# Side-chain swaps in a minibinder against a PadR-family regulator

Our target was a bacterial protein containing the N-terminal domain of a PadR transcription regulator. The site in question was formed by several helices and their adjoining loops.

Here is the target sequence: MTTVANATLGQFEQVVLTAILALGDGAYGVTIHAKVEELSRPRKVVLGAVYATLDRMEDKGLVTSWMTDPTPERGGRAKRCFRLEQSGELALRDAATTAKRICDAIEQQWGVGIWNDSAIA

And here is the starting minibinder, 67 residues long: SNSEEKAKQAKEYADYFTLNGRIFLSVKELEKLVKAFEKPAKEGPGAEYAKKAVKRLKEIVEDRKAQ

Computed backbone of the complex, before any changes:
């Protein structure tokens, strides 16, 4: 029936999804941005780009969000938390598998002397 | 041509790991990629892209080791 939403993830989408997965229950805008910067070092990441990407990914069904209840300790400010949907987890897993396969292919074809292939003789 | 295909492939691999794939690889895996790109970086089709990949991947490796 349904084409599985194993959407091809852009580079930034892969980083943001990885950040959410790594943070677990603590994944909201500020913490996601901090983890994305950690994963992207030394590249700087604009907070607005993170929010724009989160919104697009939610529209695509890759993540879902909810608001926490305000807490009196923080002055009543709610947080918008995120988690991966199943489709987001599958897309990220597919991206990770692809990276490993390409790494293996490079090592087999390029790293073992494909350019200076005297070992075949 | 065979030279054009090899140059395109080198560019695609270089772009992939300097932009996307690095987040899925360990430091040891990244070091292996550096070695794999060093050979085509010396000469041949796609050497310019392989040189950029070596430089960028080494920077990423050093950054991760400093963490």
């Amino acid at each position: 029936m349904t084409t599985v939403a194993n959407a091809t993830l852009g580079q930034f989408e892969q980083v943001v999804l990885t950040a959410i997965l790594a943070l677990g229950d603590g994944a909201y805008g500020v913490t996601i941005h901090a983890k994305v910067e950690e994963l992207s070092r030394p590249r700087k990441v604009v907070l607005g780009a993170v929010y724009a990407t989160l919104d697009r990914m939610e529209d695509k069904g890759l993540v879902t969000s909810w608001m926490t209840d305000p807490t009196p300790e923080r002055g009543g400010r709610a947080k918008r938390c995120f988690r991966l949907e199943q489709s987001g987890e599958l897309a990220l897993r597919d991206a990770a598998t692809t990276a490993k396969r390409i790494c293996d292919a490079i090592e087999q074809q390029w790293g073992v002397g494909i350019w200076n292939d005297s070992a075949i003789a | 041509s065979n030279s054009e295909e090899k140059a395109k492939q080198a560019k695609e691999y270089a772009d992939y790991f300097t932009l996307n794939g690095r987040i899925f690889l360990s430091v040891k895996e990244l070091e292996k990629l550096v070695k794999a790109f060093e050979k085509p970086a010396k000469e041949g089709p796609g050497a310019e892209y392989a040189k950029k990949a070596v430089k960028r991947l080494k920077e990423i490796v050093e950054d991760r080791k400093a963490q």

Every effect came from comparing predicted interfaces, so both structures and outcomes were computed rather than measured. Each variant was made from the best design so far, the incumbent, and judged against it.

## F17->Y

The F17->Y variant probably bound the target worse, according to the prediction. This swap added a hydroxyl to an aromatic ring in the binder's first helix. Neither version could be placed reliably on the target, so contacts offered no explanation.

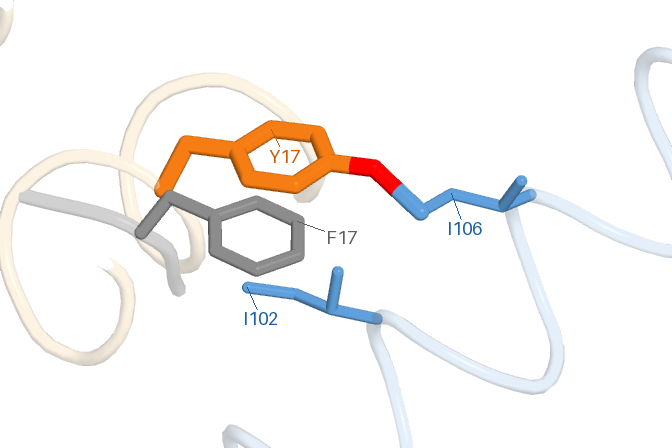
F17->Y near target I102 and I106, with the old binder laid onto the new pose, the old side chain gray, the new one orange and target residues blue. Dashes in these pictures mark polar contacts in a single prediction; the discussion ignores those that don't recur across predictions.

## E29->Y

Predicted affinity after E29->Y was reduced. In the binder's second helix, a negative charge gave way to a large aromatic ring. The binding arrangement was uncertain before and after, and the start remained the incumbent.

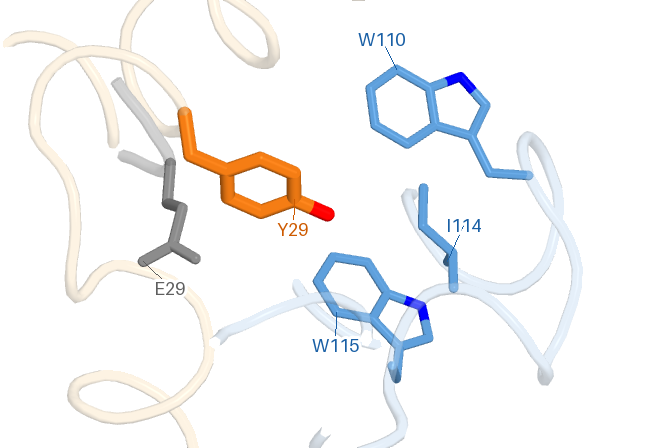
E29->Y with target W110, I114 and W115, the old binder overlaid on the new pose.

## Q9->I

With Q9->I, the binder was expected to grip the target worse. A polar amide in its first helix became a branched hydrocarbon. Isoleucine generally suits helices less well than glutamine, but without a dependable complex for either sequence, that reason was only a guess.

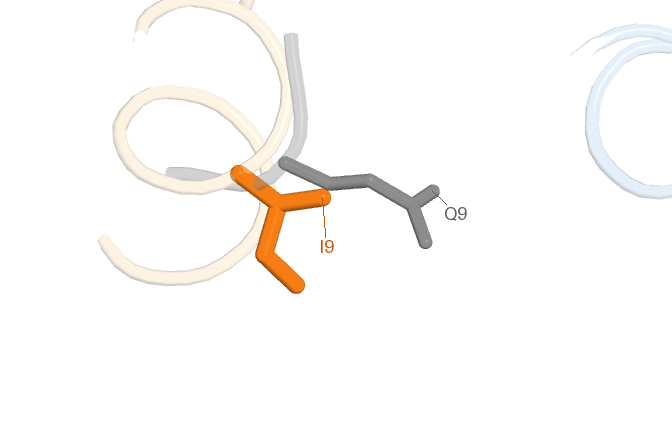
Q9->I, the old binder overlaid on the new pose, with no target residue near enough to draw.

## Y13->N

The sequence containing Y13->N was predicted to bind more loosely. The binder's first helix lost a broad aromatic surface and received a short amide. With neither design settling convincingly on the target, no particular contact could be blamed.

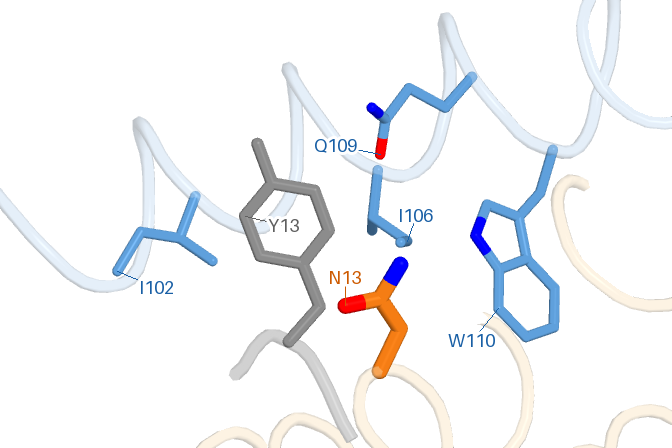
Y13->N beside target I102, I106, Q109 and W110.

## F37->L

The F37->L variant was computed to be a probably weaker binder. This position in its second helix stayed hydrophobic but lost its ring. Size or shape may have mattered, though both placements were too doubtful to tell.

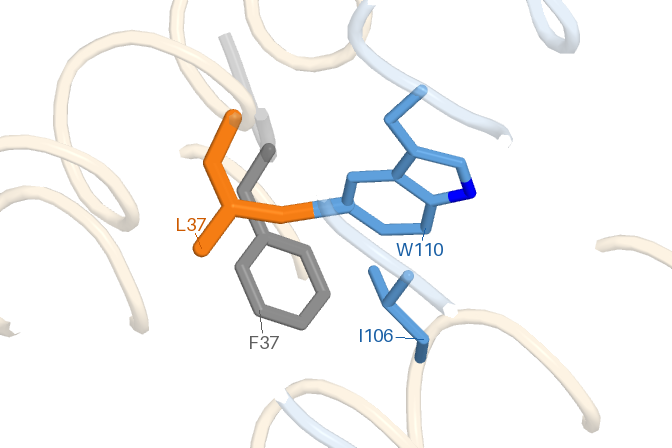
F37->L beside target I106 and W110.

## Y13->E

After Y13->E, modelled affinity fell. Like asparagine, glutamate replaced this ring in the binder's first helix with something smaller and more polar. Both results suggested that the ring was useful, although the geometry remained unresolved.

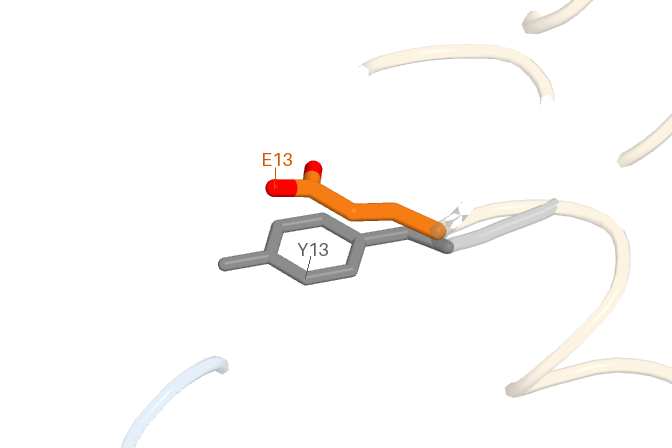
Y13->E, the old binder overlaid on the new pose, with no target residue within drawing range.

## L33->R

With L33->R, the binder's predicted grip weakened. A hydrophobic residue in its second helix became long and positively charged. There were no trustworthy contacts to compare, and the starting design was still the incumbent.

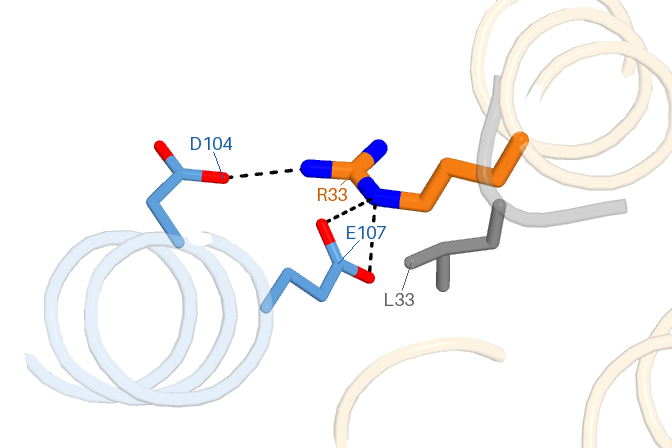
L33->R with target D104 and E107, the old binder overlaid on the new pose.

## R22->Y

The sequence containing R22->Y bound far more tightly in the prediction. With arginine in this loop between its first two helices, the binder had lacked a reliable placement. With tyrosine it had one, in which Y22 hydrogen-bonded to the backbone of target L39 and S40.

Why might that help? Tyrosine holds a hydroxyl at the end of a rigid ring, well suited to reaching exposed backbone. Removing a positive charge near target R41 and R43 may also have eased repulsion. This variant became the incumbent.

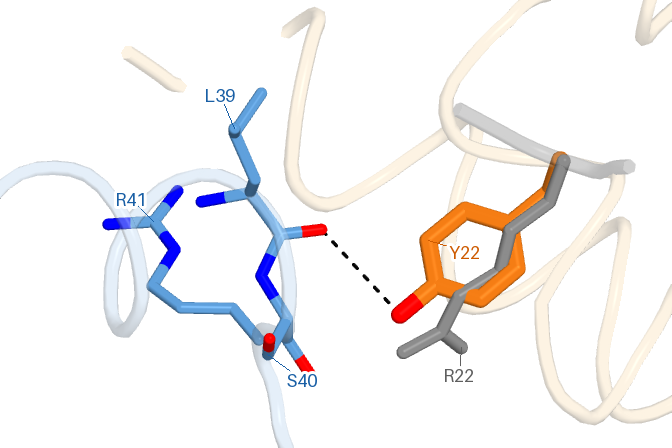
R22->Y beside target L39, S40 and R41.

## E29->Q

The E29->Q variant probably bound better, as modelled. Glutamate in the binder's second helix had only grazed target K100 and C103, whereas glutamine rested against target I114.

The neighbours shifted too. Binder L25 gained contact with target W115, and binder K32 met target I114 and hydrogen-bonded to N116. Meanwhile, binder F17 left target A99, and binder L33 left target C103 and I106.

A neutral amide plausibly suited these hydrophobic surroundings better than a charge. Yet tyrosine, also neutral, had fared worse in the starting design, so size or the rest of the sequence presumably mattered as well. Q29 was carried forward with Y22.

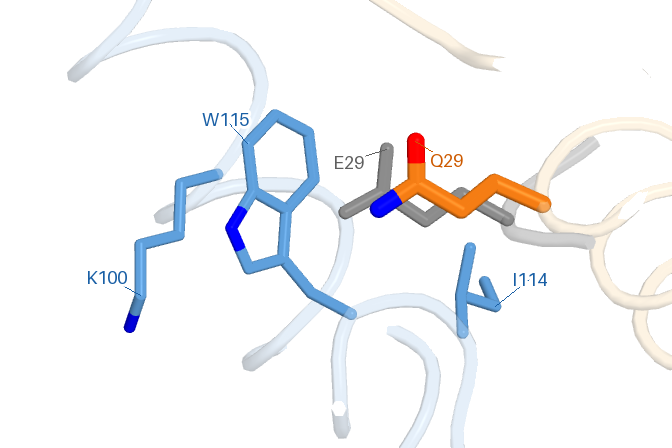
E29->Q beside target K100, I114 and W115.

## L19->N

Computed affinity after L19->N was greatly improved. At the end of the binder's first helix, leucine had leaned on target Q11 while its backbone hydrogen-bonded to target R43. Asparagine kept that bond and gave up the Q11 contact. The bond between binder K32 and target N116 also disappeared.

Those losses did not explain such a gain. Perhaps a small polar residue suited this polar edge, or helped the helix turn into the loop. N19 joined Y22 and Q29 in the incumbent.

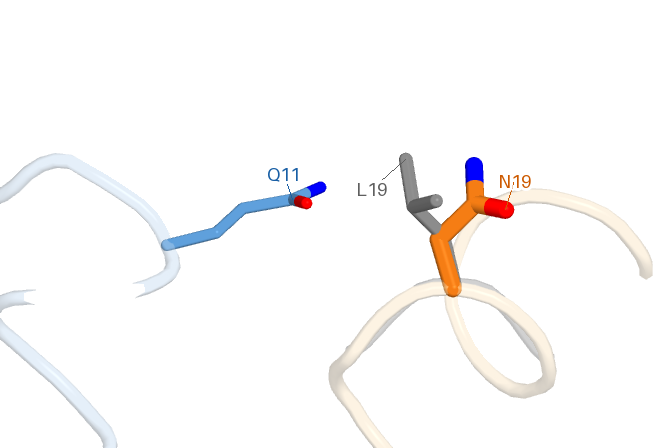
L19->N beside target Q11.

## N19->W

With N19->W, the binder was predicted to grip far worse. Tryptophan retained the backbone bond to target R43 and restored contact with target Q11. Both leucine and tryptophan had now touched Q11 and fallen well behind asparagine, suggesting that hydrophobic bulk was unwelcome at this helix end. N19 stayed.

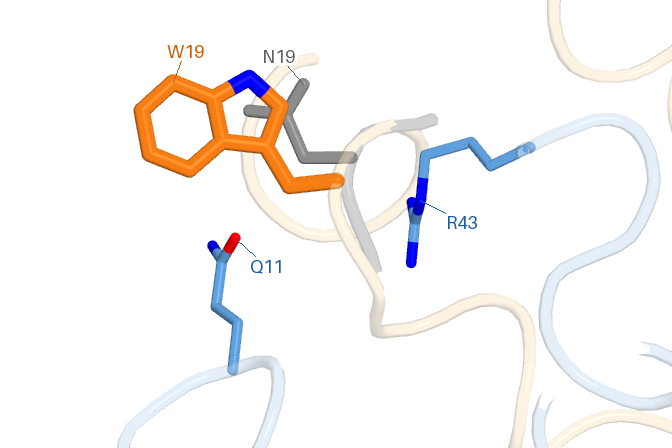
N19->W beside target Q11 and R43.

## F24->L

The sequence containing F24->L was modelled as binding far more loosely. From the binder's loop, phenylalanine had nestled among target Q14, L92, A95, A96 and A99. Leucine reached only A95. Target Q14 also lost its hydrogen bond with binder N20 and its contact with binder I23. The ring apparently both filled a pocket and positioned the surrounding loop, so the incumbent stood.

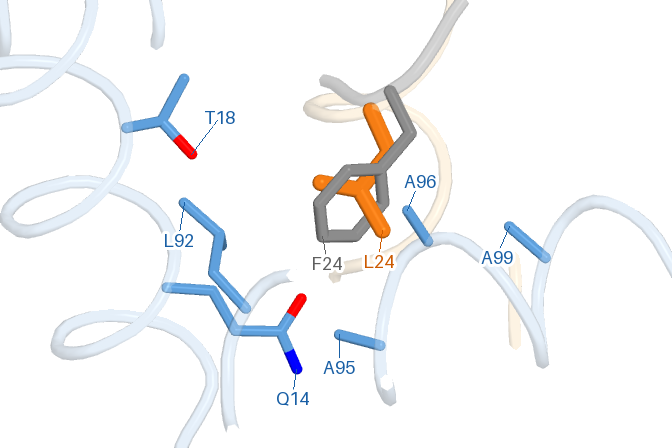
F24->L among target Q14, T18, L92, A95, A96 and A99.

## F24->K

The F24->K variant probably bound far worse, by the same calculation. With lysine replacing the ring in that pocket, the binder no longer had a credible placement. A flexible, charged side chain was presumably a poor match for the largely nonpolar walls. F24 was retained.

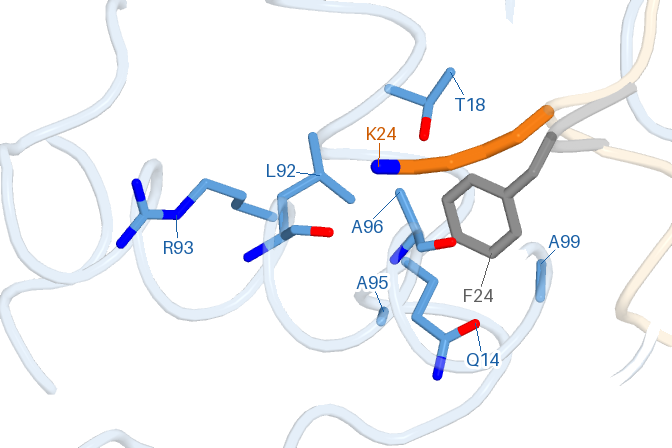
F24->K laid onto the earlier design's pose, among target residues including Q14, L92, A95, A96 and A99.

## Q9->I in a new background

Expected affinity after Q9->I, this time made in the updated incumbent, was reduced. Both side chains, in the binder's first helix, merely brushed target Q109, so contacts did not account for the drop. A cost to the helix would fit both attempts. Glutamine stayed.

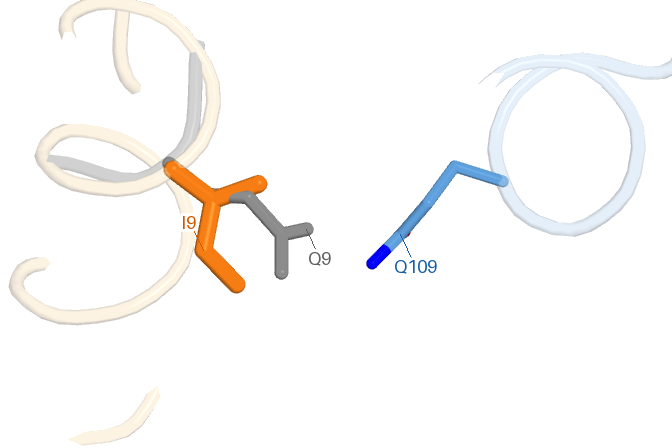
Q9->I beside target Q109.

## N20->L

With N20->L, the modelled grip loosened. In the binder's loop, asparagine had lain against target Q11, hydrogen-bonding to its backbone and to target Q14. Leucine touched target Q11, V15 and R43, but its side chain could form no hydrogen bonds. The added packing seemingly did not repay their loss, and N20 was kept.

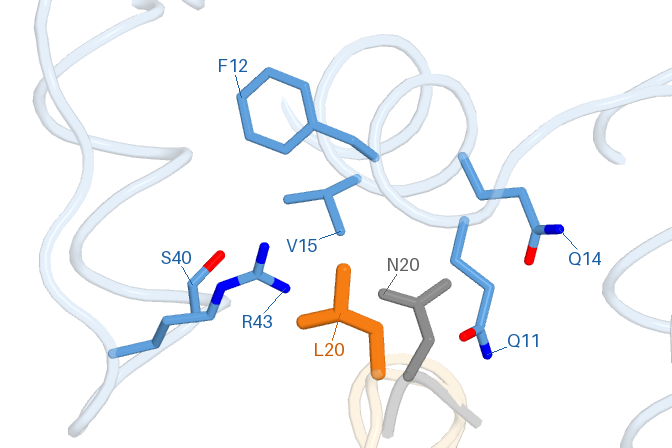
N20->L among target Q11, F12, Q14, V15, S40 and R43.

## A36->W

The sequence containing A36->W was predicted to bind much more loosely. Alanine in the binder's second helix had sat against target V112, whereas the tryptophan variant could not be positioned with confidence. A space that suited a methyl group likely had no room for a double ring. The swap was dropped.

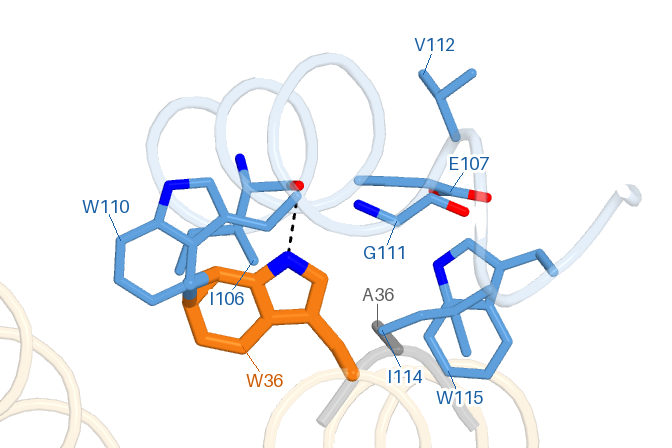
A36->W among target residues including I106, W110, V112, I114 and W115.

## The overall design and the target's preferences

The best design carried L19->N + R22->Y + E29->Q and was predicted to bind far better than the start, with a confidently modelled interface.

Its sequence was: SNSEEKAKQAKEYADYFTNNGYIFLSVKQLEKLVKAFEKPAKEGPGAEYAKKAVKRLKEIVEDRKAQ

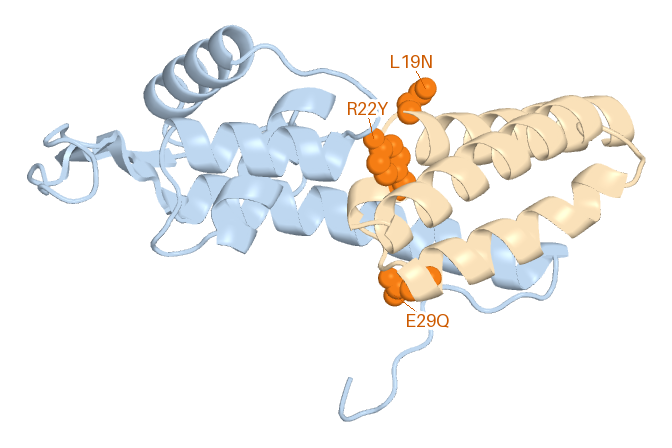
The whole final complex, with the target pale blue, the binder pale orange and side chains differing from the start as orange spheres.

So what did this target want? The predictions favored a broad hydrophobic face. Binder Y13, Y16 and F17 covered the target helix around I102, while binder A10, Y13, F37, K39 and P40 gathered around target W110. Binder L25 met target C103 and W115, and binder Q29, K32 and L33 met target I114. At the polar edge, binder D63 formed a salt bridge and Q67 a hydrogen bond with target R41, though neither position was varied.

Among the tested binder positions, the predictions favored an aromatic ring filling the pocket at 24, a hydrogen-bonding amide at 20, a small polar residue at 19, a neutral amide at 29 and a tiny side chain at 36. They strongly preferred tyrosine to arginine at 22, although its hydrogen bonds were not among the final contacts. They argued against shrinking or charging F24, adding bulk at 19 or 36, and trading the hydrogen bonds of N20 for hydrophobic contact.